Student: How does a small protein grip a site where greasy and aromatic side chains lie among charged ones? The target is a 2OG-Fe(II) oxygenase from Zooshikella, possibly just one domain, and the binder is a 69-residue minibinder.

Target: MECSPAVQSFSQERLFTLVTEDLFKQGWSVQQNALPSVLLQGLVDEINYFDNKQLLMPAAIGRHNQKVLDQSIRSDRTLWFDGRSPTQMALLSLLDTFRLKLNQSLWLGLDEVECHYAIYDKGSFYKRHLDAFNGNESRVVSIVFYLNSGWHEADGGALKLYSVNSSKVVKMVLPEKGTCVCFMSCEIPHEVLPSLRSRMSIAGWFRRQSVAEKSLGL

Starting binder: MKHFEELKNLSPETIKLLVKAIKEYEKENGAFPHLHDLLRFAYIVAKNNGTEKSPDDLKELVEAYLESR

Tutor: It must cover the nonpolar surface without stranding polar groups away from water or a partner. Structures and outcomes here are computed rather than measured, with binding judged by scoring predicted complexes. Each mutant is compared with the reference, the best design so far.

Student: What does H36S+L39Y+P55L do?

Tutor: It is predicted to bind far more weakly, with no reliable placement. In the starting binder, H36 hydrogen-bonds to the backbone of target L106 and touches L108, L39 lies against target F24, L106 and W107, and P55 meets F24. Serine may be too short and tyrosine too bulky, but the swaps cannot be judged separately.

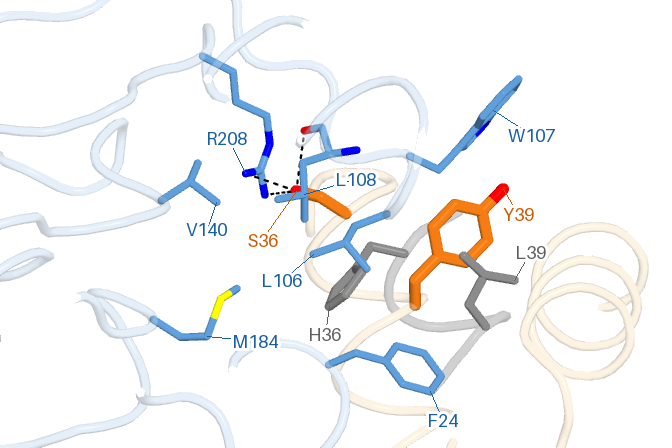
H36S and L39Y near target F24, L106, W107 and L108, with old side chains gray, new ones orange and target residues blue. The close-ups each come from a single predicted structure, whose polar contacts are dashed; the text counts only contacts that most of the models share.

Student: And Y43T+E52P+K59E?

Tutor: The modelled interface deteriorates sharply, leaving the pose uncertain. Binder Y43 covers target F24, E52 pairs with target K25, and K59 hydrogen-bonds to the backbone of target Q104 and S105. Threonine lacks the ring, proline lacks the charge, and glutamate cannot donate those hydrogen bonds.

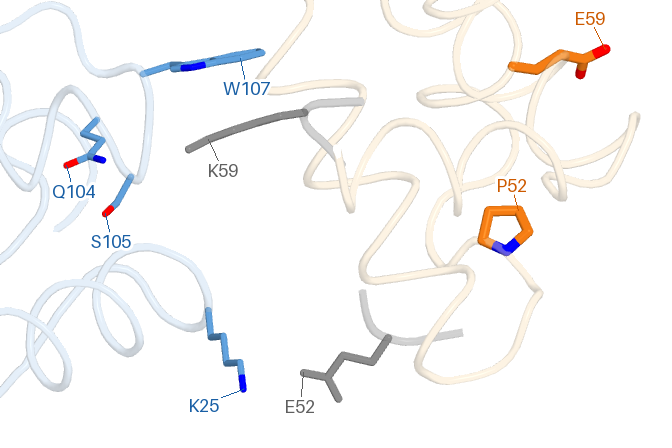
K59E and E52P, overlaid on the reference pose, near target K25, Q104, S105 and W107.

Student: What about L58V+K59I+E63Q?

Tutor: It is far inferior by the score, without a dependable pose. On the binder's fourth helix, L58 touches target F24, while K59 and E63 rest against W107. Isoleucine keeps hydrocarbon but drops the amine that bonds to the target backbone, and valine may fall short of F24.

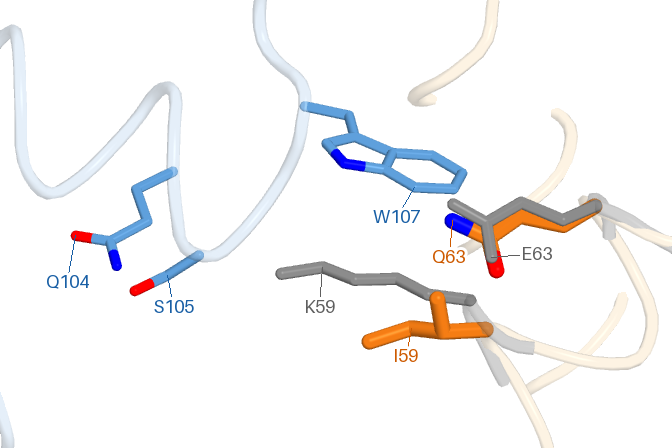
K59I and E63Q, overlaid on the reference pose, near target Q104, S105 and W107.

Student: How does L35S+R40D+L58F fare?

Tutor: It is predicted to be very harmful, and no convincing complex emerges. On the binder's third helix, L35 contacts target W107 and R40 forms a salt bridge with target E187. Serine offers little nonpolar surface, aspartate could repel E187, and phenylalanine at 58 might crowd F24.

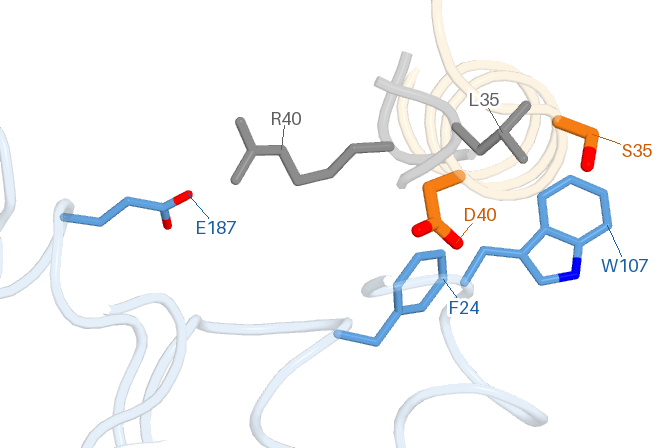
R40D and L35S, overlaid on the reference pose, near target F24, W107 and E187.

Student: Suppose we take H34E+L39V+E52W?

Tutor: Predicted binding is much weaker, with the docking unresolved. Binder loop residue H34 touches target L108 and hydrogen-bonds to R208. Glutamate might seem a natural partner for that arginine, but any benefit is hidden in a mutant that also shortens L39 and removes the acid facing target K25.

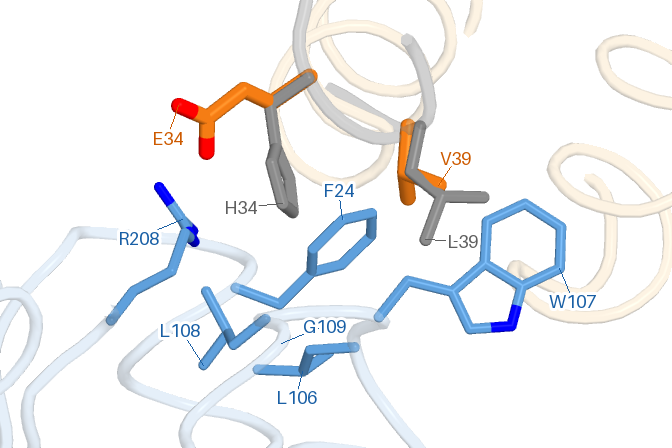
H34E and L39V, overlaid on the reference pose, near target F24, L106, W107 and R208.

Student: What happens with E52D+P55V+E63K?

Tutor: The modelled interface improves, and this becomes the reference. Binder D52 keeps the salt bridge to target K25, V55 still meets F24, and K63 still lies on W107. Elsewhere, binder Y43 gains contact with K25 and H34 loses L108. Each swap preserves its position's role, so the fit may simply be better, though none can be credited alone.

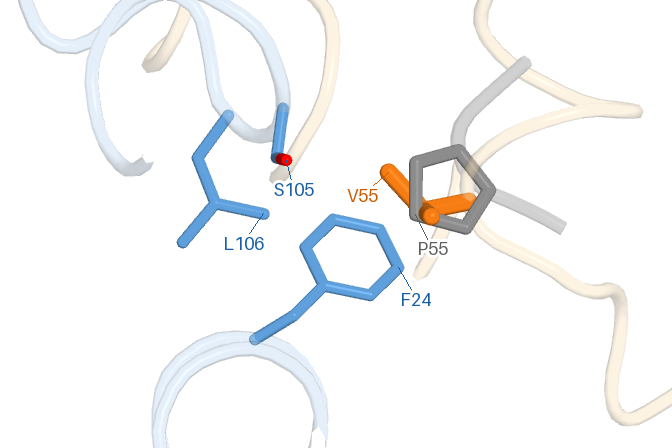
P55V near target F24, S105 and L106.

Student: From there, H34Q+H36V+K59A?

Tutor: By the score it is greatly inferior, and its position on the target is unclear. The three original side chains hydrogen-bond to target R208 and the backbone of L106, Q104 and S105. Glutamine might substitute at 34, but valine and alanine cannot make such bonds, and alanine would also leave W107 less covered.

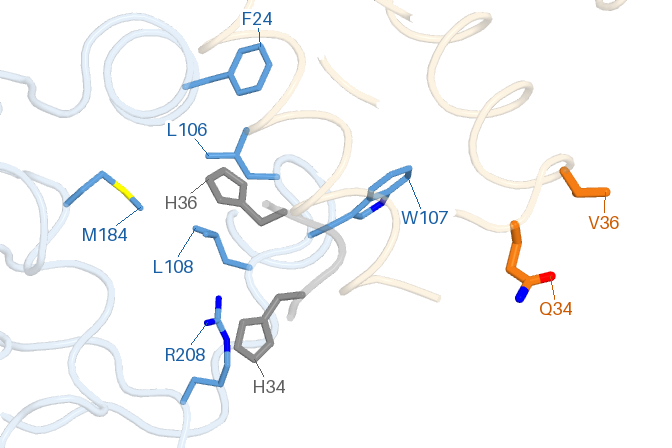
H36V and H34Q, overlaid on the reference pose, near target L106, L108 and R208.

Student: And D52P+L58Y+V62L?

Tutor: This mutant is predicted to bind much more weakly and finds no settled pose. Proline removes the charge paired with target K25. Binder L58 and V62 sit against target F24 and W107 respectively, and enlarging both may overfill the space.

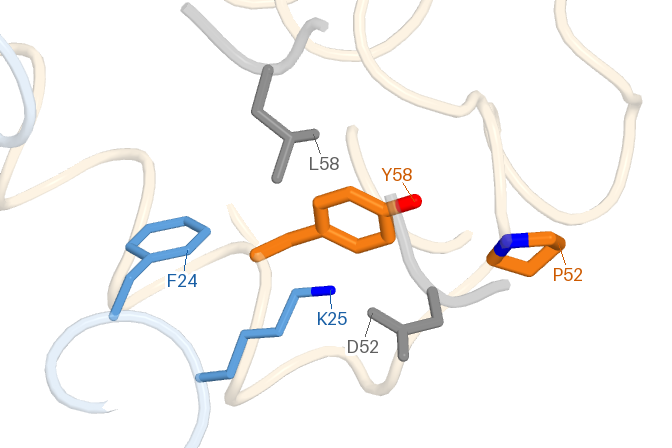
D52P and L58Y, overlaid on the reference pose, near target F24 and K25.

Student: How about L35F+H36Q+Y43W?

Tutor: The modelled interface deteriorates badly, with no trustworthy arrangement. Larger rings replace binder L35, beside target W107, and Y43, beside F24 and K25, and they may not fit. Glutamine could still hydrogen-bond at 36, but lacks histidine's flat face for target L108.

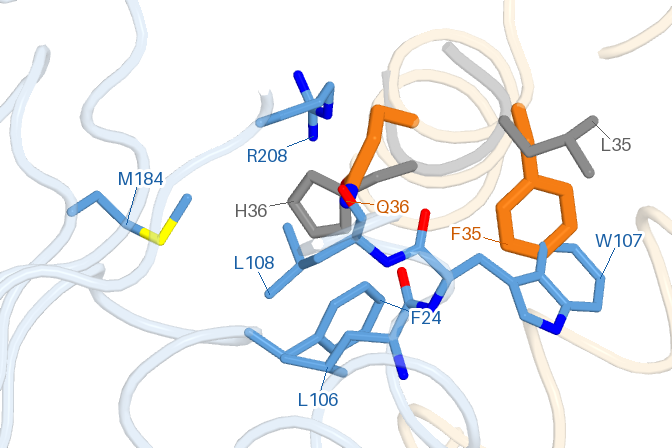
H36Q and L35F, overlaid on the reference pose, near target L106, W107 and L108.

Student: What of L35Y+H36E+Y43L?

Tutor: The prediction is that it does great harm, and the pose is doubtful. Again a ring replaces the leucine at target W107. Glutamate brings a charge beside target L108 and cannot donate to the L106 backbone, while leucine at 43 may cover F24 and K25 less well.

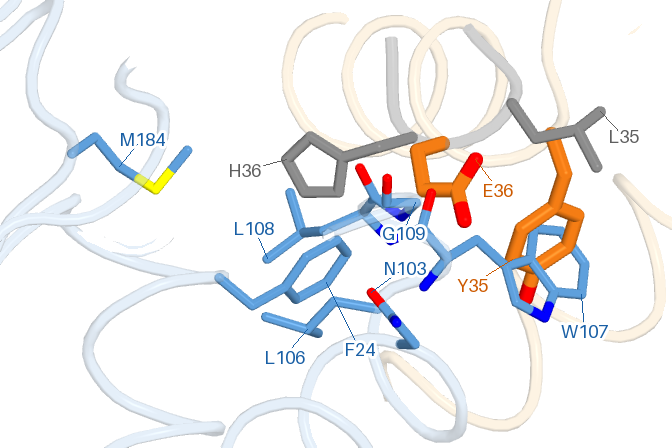
H36E and L35Y, overlaid on the reference pose, near target L106, W107 and L108.

Student: And H34D+L35V+L39M?

Tutor: It comes out far inferior by the score, with no credible placement. Aspartate may be too short to replace histidine's bond to target R208. Valine and methionine stay nonpolar but reshape the binder surface facing W107. The old contacts do not reveal which matters.

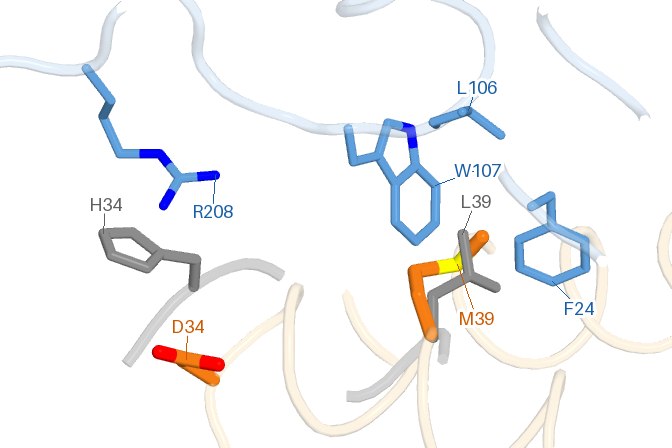
L39M and H34D, overlaid on the reference pose, near target F24, L106, W107 and R208.

Student: What does A31P+H36F+T51Q give?

Tutor: It is predicted to bind more tightly and becomes the reference. Binder F36 gives up the hydrogen bond to the target L106 backbone and instead nestles against L106, L108 and M184. That suggests this spot values a nonpolar ring over the bond, consistent with the earlier serine, valine, glutamine and glutamate mutants. Loop positions 31 and 51 make no lasting target contact before or after, but could contribute through the binder's shape.

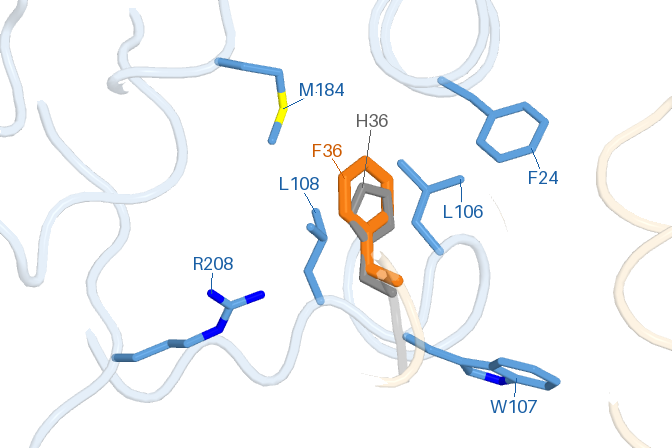
H36F near target L106, L108 and M184.

Student: Building on that, L39V+Y43L+D52E?

Tutor: Predicted binding weakens greatly, and the pose becomes unreliable. Binder L39 now touches only target W107, while Y43 spans F24 and K25. Glutamate at 52 paired with K25 in the starting design, so the smaller side chains at 39 and 43 are likelier causes.

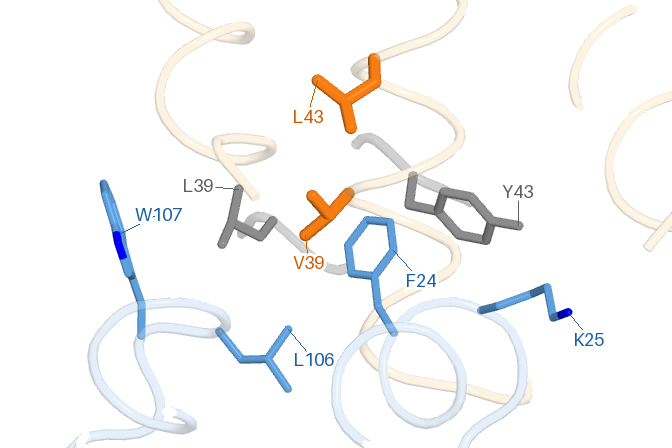
L39V and Y43L near target F24, K25, L106 and W107.

Student: What about Y43L+K53Y+L58K?

Tutor: There is a large deterioration in the modelled interface, with no well-defined docking. Binder K53 only grazes target F24 and K25. Probably more important, F24 loses the neighboring ring at 43 and faces a charged lysine in place of L58.

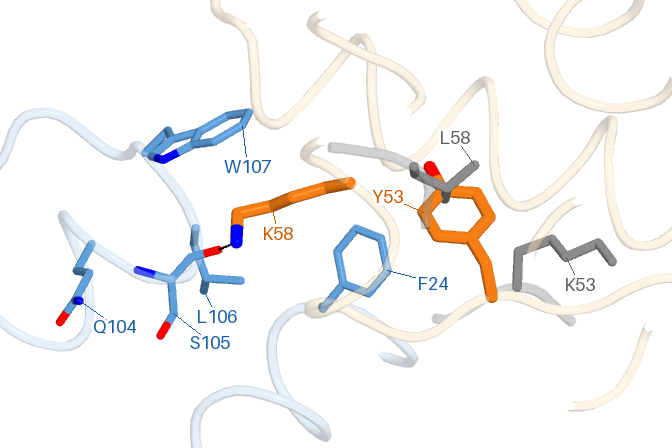
L58K and K53Y near target F24, L106 and W107.

Student: And K16E+N48A+K53Y?

Tutor: It is predicted to be harmless but no real help, so the reference stays. Binder positions 16 and 48, on the second and third helices, have no persistent target contact either way, and Y53 just brushes target K25. This shifts suspicion in the previous mutant toward Y43L and L58K.

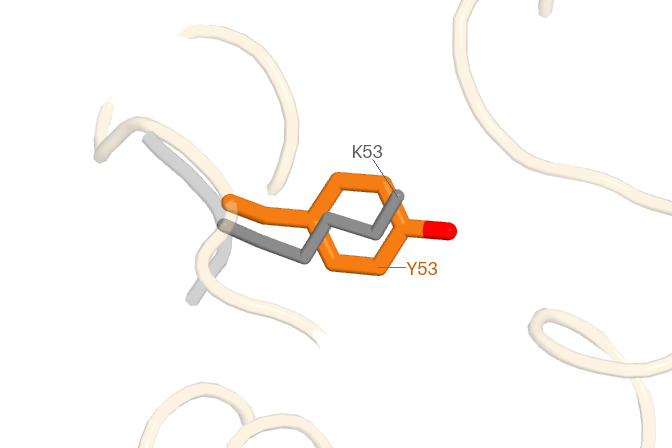
K53Y, with no target residue close enough to be drawn.

Student: How does L35I+L39V+Y43F do?

Tutor: It is predicted to bind far more weakly. The binder shifts, and I35 and V39 no longer hold target W107, nor do the unchanged V62 and K63. F43 keeps target F24 but loses K25. Branching close to the backbone at both 35 and 39 may spoil the cradle around the tryptophan, though the missing hydroxyl at 43 could also matter.

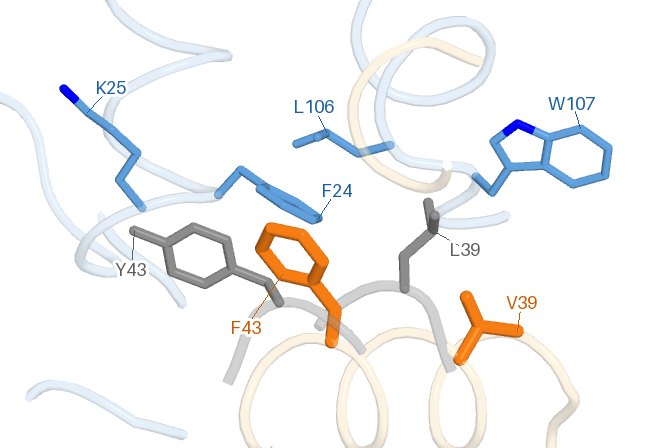
Y43F and L39V near target F24, K25, L106 and W107.

Student: And L35V+R40H+K63R?

Tutor: By the score it is about level, and the reference stays. Binder V35 and R63 both keep target W107. H40 retains the contact and backbone hydrogen bond that R40 now makes with target F24, but loses the E187 salt bridge. Binder H34 gains L108 and F36 gains F24, while L39 loses W107. The salt bridge seems dispensable here, perhaps because those gains offset it.

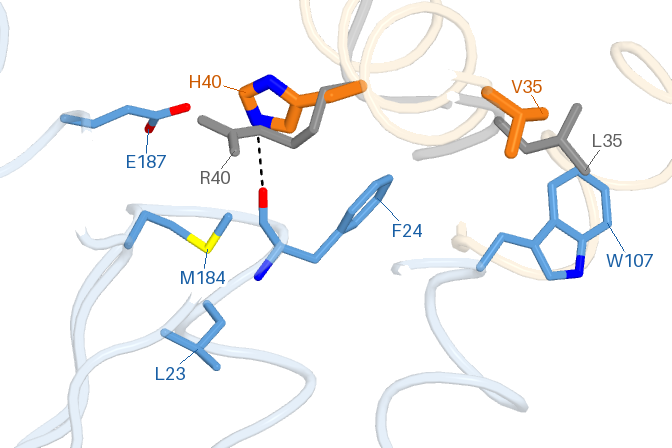
R40H and L35V near target F24, W107 and E187.

Student: Which design is best overall?

Tutor: The one carrying E52D+P55V+E63K and A31P+H36F+T51Q. It is predicted to bind far more tightly than the start, with a confidently modelled interface.

Final binder: MKHFEELKNLSPETIKLLVKAIKEYEKENGPFPHLFDLLRFAYIVAKNNGQDKSVDDLKELVKAYLESR

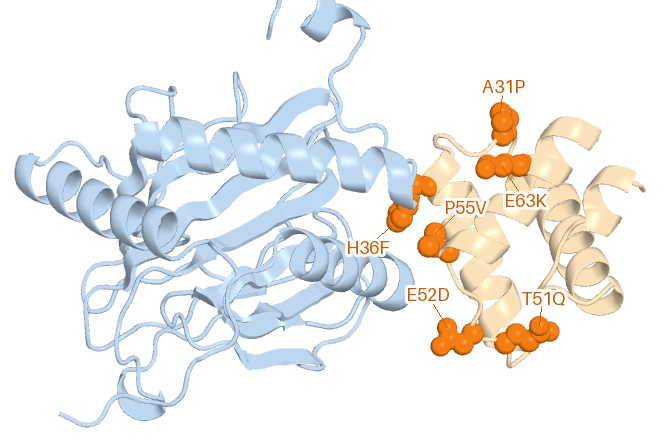
The final complex, with the target pale blue, the binder pale orange and side chains that differ from the start as orange spheres.

Student: So what does this target want from a binder?

Tutor: The predictions favor close nonpolar cover for target F24 and W107. Binder Y43, V55 and L58 serve F24, while L35, L39, V62 and the hydrocarbon stems of K59 and K63 surround W107. Position 35 can accept valine and 63 arginine. At 36, they favor phenylalanine against target L106, L108 and M184.

Around that core, they favor an acid at 52 for target K25, lysine at 59 for the Q104 and S105 backbone, histidine at 34 for R208, and arginine or histidine at 40 for the F24 backbone.

They argue against rings at 35 or 58, small or polar replacements at 36, charge at 58, and replacing L39, Y43 or K59. Because the swaps come in groups, these cautions apply most firmly to the combinations modelled.